# Reading a nanobody interface, swap by swap

An aspartate juts from a helix of the target, an Asp23/Gls24 family envelope stress response protein from Bacillota, beside a patch of small side chains bordered by glutamates.

Target: MAEYKQYITQIQENGSVMISEDVVATIVAHALSEVEGVGSLGIKPGVSIADFANKKNWGKGLKILIAEDNTLTIECGIMVCYGYSVVDVAKDVQAAVTASVESITGTKVESVSVNVCGIVHK

Starting nanobody: DVQLVESGGGLVQPGGSLRLSCAASGFSFSAFSMGWFRQAPGKEREFIGAIKRDGRRTYYAVSEKGRFTISRDNSKNTLYLQMNSLRPEDTAVYYCAASAVPKLRKFTENRVDYWGQGTLVTVSS

Backbone model:
Amino acid sequence: MAEYKQYITQIQENGSVMISEDVVATIVAHALSEVEGVGSLGIKPGVSIADFANKKNWGKGLKILIAEDNTLTIECGIMVCYGYSVVDVAKDVQAAVTASVESITGTKVESVSVNVCGIVHK
Amino acid sequence: DVQLVESGGGLVQPGGSLRLSCAASGFSFSAFSMGWFRQAPGKEREFIGAIKRDGRRTYYAVSEKGRFTISRDNSKNTLYLQMNSLRPEDTAVYYCAASAVPKLRKFTENRVDYWGQGTLVTVSS
């Protein structure tokens, strides 16, 4: 069982569009990086967008499930900057991921679960 | 299917007030920043202001001069624009807009993900 990929499959009049889980992961990583108060992507400081989105690293901070009805369930880890409300940052992350994934892929995000894995100091 | 449907436009006398509504469907409304633009005849579309997804922060263009108030009701998937002290130069088609931007200062025409069809406001004696 090598490297199977999940896809969002959208049937259209002139054929189909398939959007890979890798595209979704990249969108999530970018959305997280734009939220004020997010100090790091994933479970430790210094994780780049590319590394966070790489499926090799998903067990460390990202889970994406694409259901048969093309709805998305996303779990993502972050570190919050010192001095920010953890709950408020997590809410902003949920919204930013939802809005970015829906607007870019045209698919419904069923849920976004945010794991706050730590605090980033100066 | 994503829809943004404006209503509440019409003819109003100078000094009057109007409240525009924008009914949203087909997307996760509470996850998006929302905003209003307008386009007067022969002019480029102009940003009026935007409101954060939770309704707690707003950002207005300098030109509106405090006469307009943006609000939203996430339980009704509706965006509002309250316009007071209307002037003939406020005559325009008013557009509802949705954007995934996390910061309101980045709510620009190029970052709008969904547009409404527009509603005409005419301010005339």

Numbering is sequential along each chain, not an antibody scheme, and that aspartate is Asp92. The binder's three loops, CDR1 to CDR3, initially cover the target helix from Ala95 to Ser103 and reach target Glu34. However plausible, all structures and binding effects here are computed rather than measured.

## Variant 1

Q: What does A31Y+R57S, in CDR1 and CDR2, do to the starting binder?

A: Computed binding goes up sharply, making this the current lead. Binder Tyr31 keeps alanine's contacts with target Ala95 and Thr98 but not Ala99, while position 57 makes no lasting contact either way. Binder Ser28 loses a backbone hydrogen bond, but CDR3 gains contacts with target Val35, Glu36 and Ser100. Neither swap can be credited alone.

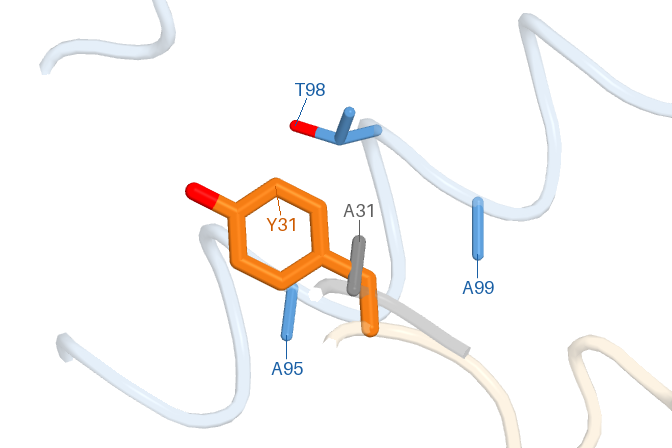
A31Y, old side chain gray and new orange, with target Ala95, Thr98 and Ala99 in blue. The close-ups each come from a single predicted structure, whose polar contacts are dashed; a bond that most other predictions lack is treated as absent in the text.

## Variant 2

Q: How does S28T+N110S, in CDR1 and CDR3, compare with the current lead?

A: It is expected to be a weaker binder and is dropped. Binder Ser28 hydrogen-bonds to target Glu102, whereas Thr28 here does not, despite keeping a hydroxyl. Binder Lys103 also leaves target Glu36. Position 110 has no stable contact before or after.

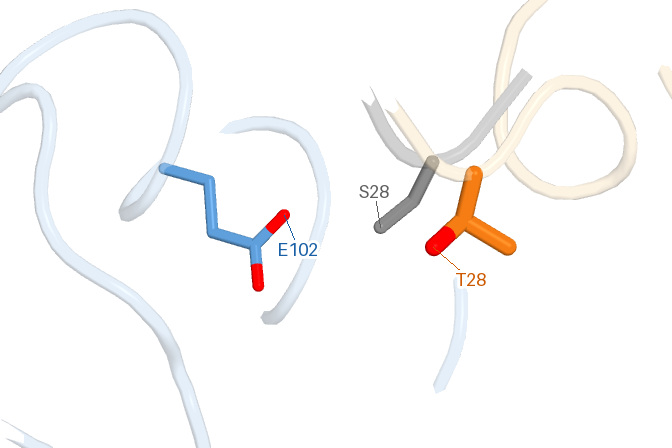
S28T beside target Glu102.

## Variant 3

Q: What follows from A100N+K103H in CDR3?

A: The variant is far less likely to bind, by the model, and is discarded. In the lead, binder Ala100 lies against target Ala99 and Ser100, and binder Lys103 against target Glu36. The variant cannot be placed reliably; asparagine may be too large and polar for alanine's spot.

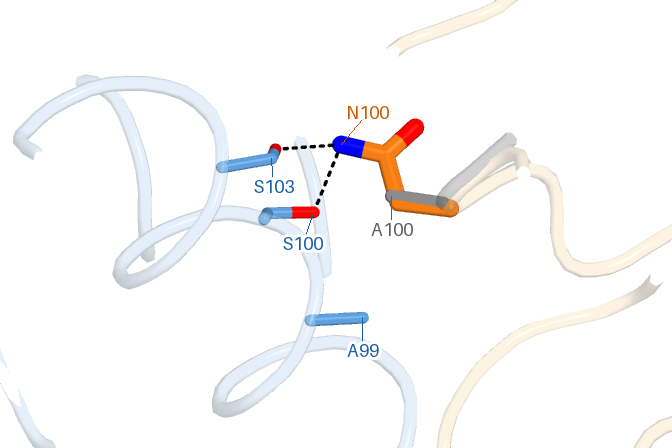
A100N with target Ala99, Ser100 and Ser103.

## Variant 4

Q: How does Y31R+Y114W, in CDR1 and CDR3, fare?

A: Computed binding goes down steeply, so the lead stands. The replaced tyrosines rest on target Ala95 and Thr98, and on Ser103, respectively. No dependable complex emerges, though a long, charged arginine plausibly suits that small, uncharged patch poorly.

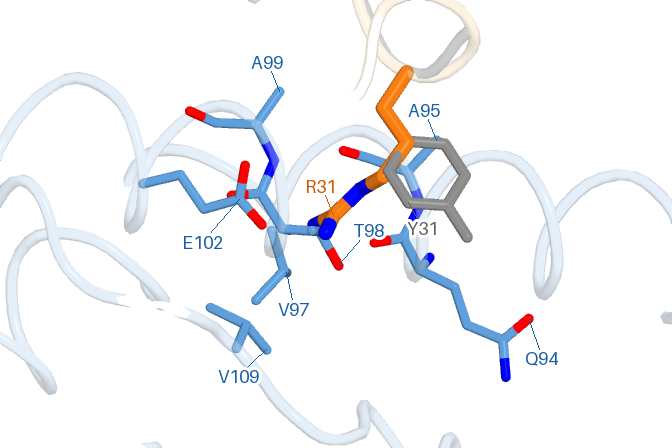
Y31R laid onto the earlier design's pose, near target Ala95, Thr98, Ala99 and Glu102.

## Variant 5

Q: What happens with F32L+K103T, in the same two loops?

A: A much weaker binder is expected, and neither swap stays. Binder Phe32 covers target Ala99 and Ser103, and binder Lys103 reaches target Glu36. Shorter replacements may fail to span those distances, but the variant's placement is too uncertain to tell.

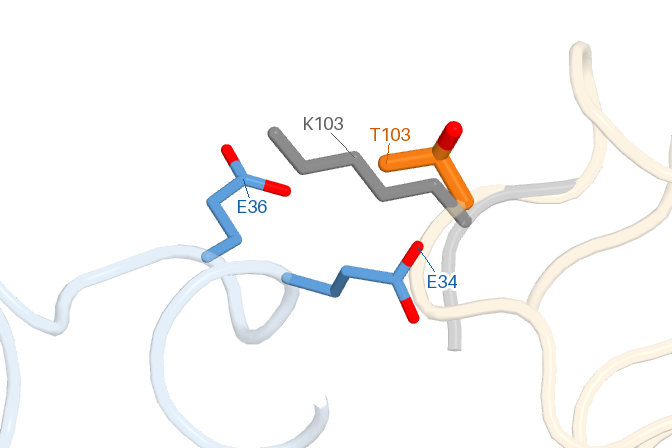
K103T laid onto the earlier design's pose, with target Glu34 and Glu36.

## Variant 6

Q: What does S28T+R53Y, in CDR1 and CDR2, do?

A: By the model, it is far more likely to bind, and it becomes the current lead. Binder Arg53 has a salt bridge to target Asp92 and touches Ala95. Tyr53 lies against both, hydrogen-bonding to Asp92 and the target's Lys91 backbone, while binder Lys52 and Arg56 gain salt bridges to Asp92.

Binder Thr28 adds a backbone hydrogen bond to the side-chain bond with target Glu102. The same swap loses contact in variant 2, so its effect seems to depend on context.

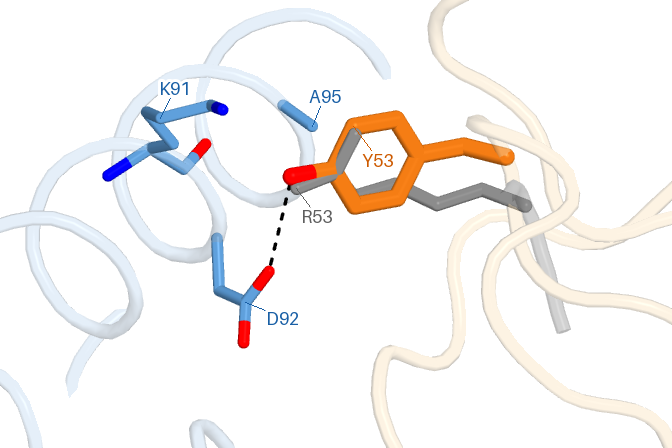
R53Y with target Lys91, Asp92 and Ala95.

## Variant 7

Q: How does Y53N+A100D, in CDR2 and CDR3, compare?

A: Computed binding falls a long way, and the lead holds. With no trustworthy structure, the reasons are inferred: asparagine may lose the ring's packing against target Asp92 and Ala95, and aspartate brings negative charge to target Ala99 and Ser100, within an already acidic site.

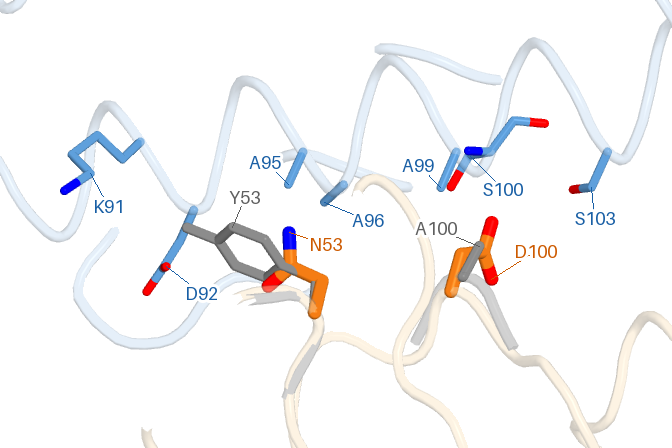
Y53N+A100D laid onto the earlier design's pose, near target Asp92, Ala95, Ala99 and Ser100.

## Variant 8

Q: What comes of F27Q+K52V, in CDR1 and CDR2?

A: This is expected to be a far weaker binder and is set aside. Binder Phe27 only grazes target Glu102, while binder Lys52 pairs with target Asp92. The new arrangement is unresolved, but valine cannot form that salt bridge, and Phe27 might help shape its own loop.

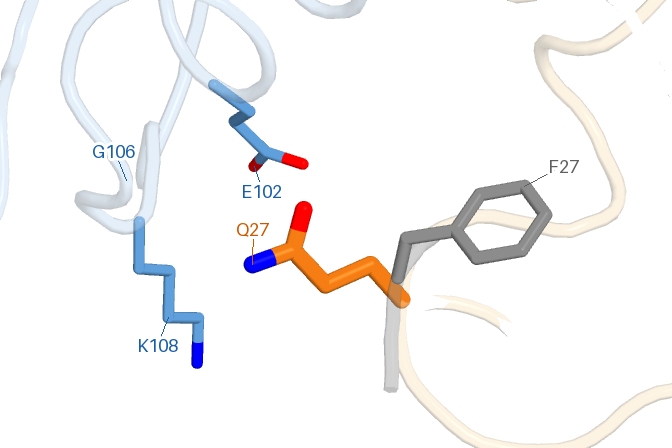
F27Q with target Glu102, Gly106 and Lys108.

## Variant 9

Q: And Y53T+Y114F, in CDR2 and CDR3?

A: Binding becomes much less likely, by the model, so the lead remains. No convincing complex is predicted. Threonine probably cannot reproduce binder Tyr53's reach to target Lys91 and Asp92, although removing binder Tyr114's hydroxyl near target Ser103 may contribute.

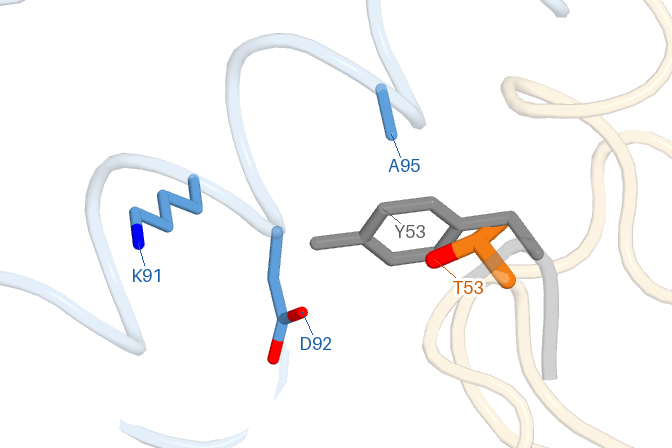
Y53T with target Lys91, Asp92 and Ala95.

## Variant 10

Q: What is the effect of Y31A+Y53H, in CDR1 and CDR2?

A: Computed binding goes up, and both swaps carry forward. Binder Ala31 regains target Ala99 alongside Ala95 and Thr98. Binder His53 loses the bond to target Lys91, but its smaller polar ring still hydrogen-bonds to Asp92 and touches Ala95. Binder Thr28 and Arg56 gain contacts with target Thr98 and Asp88, respectively. Reversing A31Y within an improved variant suggests that the preferred size at 31 depends on its neighbours.

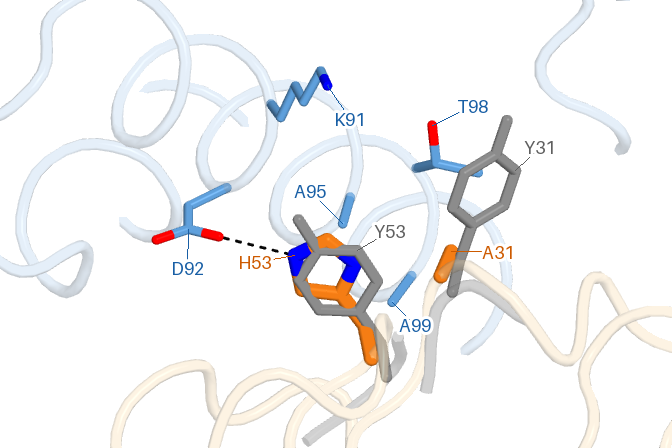
Y31A+Y53H with target Lys91, Asp92, Ala95, Thr98 and Ala99.

## Variant 11

Q: How does A31L+K52H, in those same loops, perform?

A: It is expected to be a much weaker binder and is not kept. Binder Leu31 loses target Ala99, and binder His52 merely brushes target Asp92, without lysine's salt bridge. Binder Thr28 loses target Thr98 and both bonds to Glu102, perhaps because branched leucine displaces CDR1.

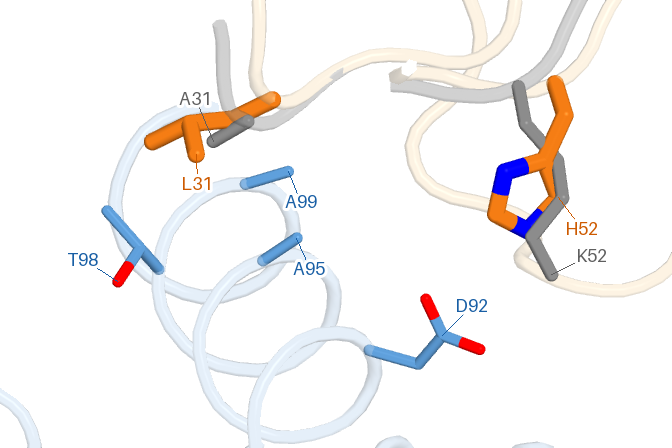
A31L+K52H with target Asp92, Ala95, Thr98 and Ala99.

## Variant 12

Q: What about A31R+F32L, side by side in CDR1?

A: Computed binding drops heavily, leaving the lead unchanged. The original pair covers target Ala95, Thr98, Ala99 and Ser103; the new contacts cannot be assigned. Each replacement also accompanies a large loss in variant 4 or 5, so both are suspect, though neither is tested alone.

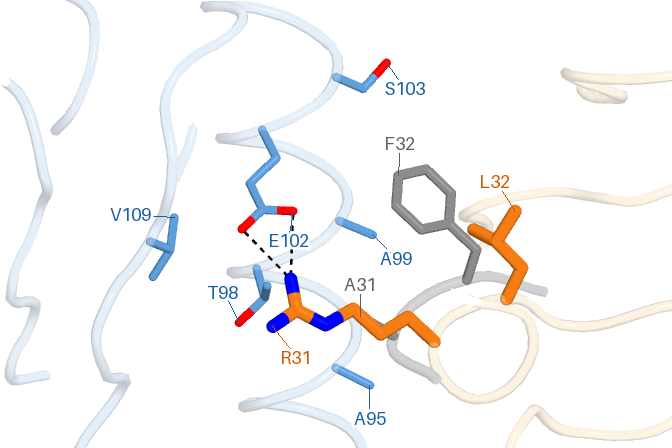
A31R+F32L with target Ala95, Thr98, Ala99 and Ser103.

## Variant 13

Q: Where does T28R+A31Y, also in CDR1, rank?

A: It is less likely to bind than the lead, by the model, and is dropped. Binder Arg28 trades threonine's hydrogen bonds to target Glu102 and contact with Thr98 for a Glu102 salt bridge and a bond to the target's Val109 backbone. Binder Tyr31 again misses target Ala99. The new links apparently do not repay the losses.

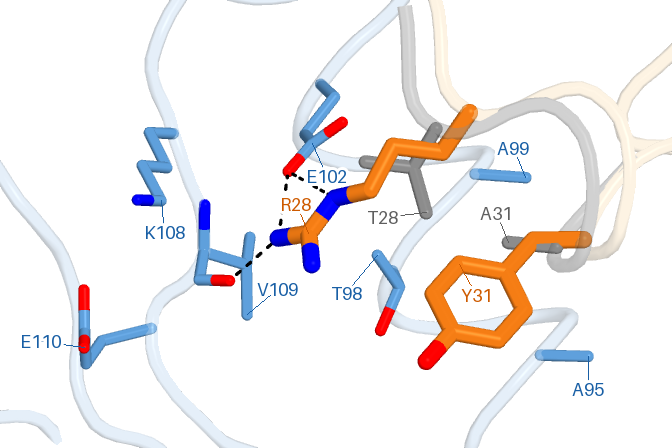
T28R+A31Y with target Ala95, Thr98, Ala99, Glu102 and Val109.

## Variant 14

Q: What results from T28S+K52H, in CDR1 and CDR2?

A: Computed binding is about level, and the lead is retained. Binder Ser28 loses target Thr98 but keeps both bonds to Glu102, while binder His52 gives up the salt bridge to target Asp92. That bridge seems dispensable here, pointing to Leu31 as the likelier problem in variant 11.

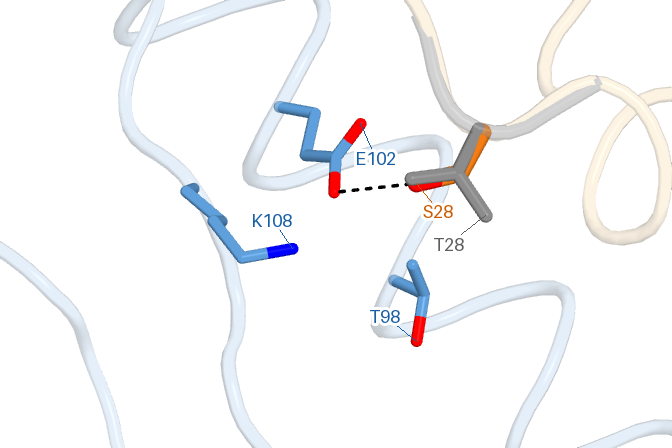
T28S with target Thr98, Glu102 and Lys108.

## Variant 15

Q: How does S33N+K52R, in CDR1 and CDR2, turn out?

A: A weaker binder is expected, so neither swap stays. Binder Arg52 preserves the salt bridge to target Asp92, and position 33 still makes no lasting contact. Binder Arg56 switches from packing against target Asp88 to a salt bridge, while CDR3 loses contacts with target Ala96 and Glu36. Contacts at the swapped positions do not explain the decline.

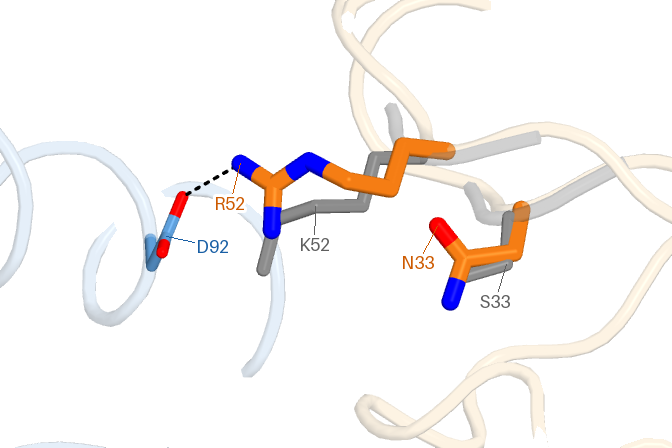
S33N+K52R with target Asp92.

## Variant 16

Q: What does F27L+Y114E, in CDR1 and CDR3, do?

A: It is about as likely to bind, by the model, and the lead stays. Binder Leu27 skims target Glu102 as phenylalanine does. Binder Glu114 loses tyrosine's contact with target Ser103, suggesting that this contact contributes little.

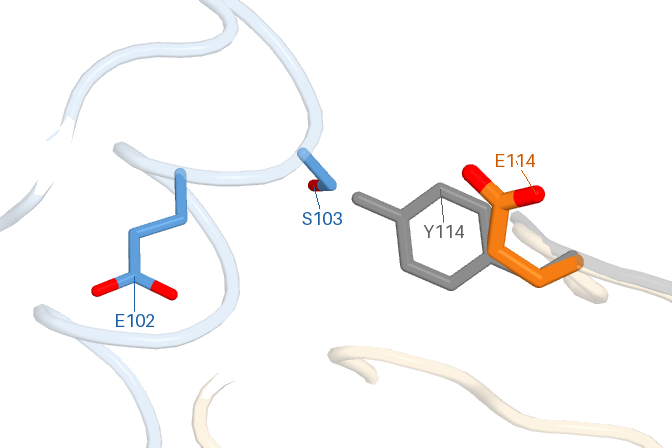
Y114E with target Glu102 and Ser103.

## What this target wants

The best design is variant 10, which differs from the start by S28T+R53H+R57S and is expected to be a far stronger binder.

Final nanobody: DVQLVESGGGLVQPGGSLRLSCAASGFTFSAFSMGWFRQAPGKEREFIGAIKHDGRSTYYAVSEKGRFTISRDNSKNTLYLQMNSLRPEDTAVYYCAASAVPKLRKFTENRVDYWGQGTLVTVSS

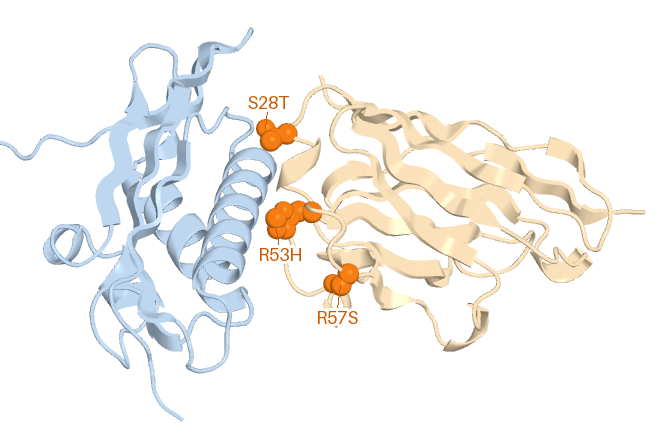
The whole final complex, target pale blue and binder pale orange, with side chains that differ from the start as orange spheres.

The predictions favor a close, nonpolar fit over the target helix from Ala95 to Ser103, supplied by binder Ala31, Phe32 and Ala100. Tyrosine can also serve at 31, depending on context. Hydrogen bonds flank this core: threonine or serine at binder 28 for target Glu102, and a polar ring, histidine or tyrosine, at binder 53 for target Asp92.

Positive side chains meet the acidic rim. Binder Lys52 and Arg56 pair with target Asp92, perhaps offsetting nearby binder Asp54, although histidine is tolerated at 52. In CDR3, Pro102 and Lys103 rest on target Glu34 to Glu36, while binder Arg111 and Arg105 form salt bridges to those glutamates.

Because the swaps come in pairs, individual blame is tentative. Still, the predictions favor avoiding arginine or leucine at binder 31, leucine at 32, valine at 52, small ringless side chains at 53, larger polar ones at 100, and replacements for Lys103.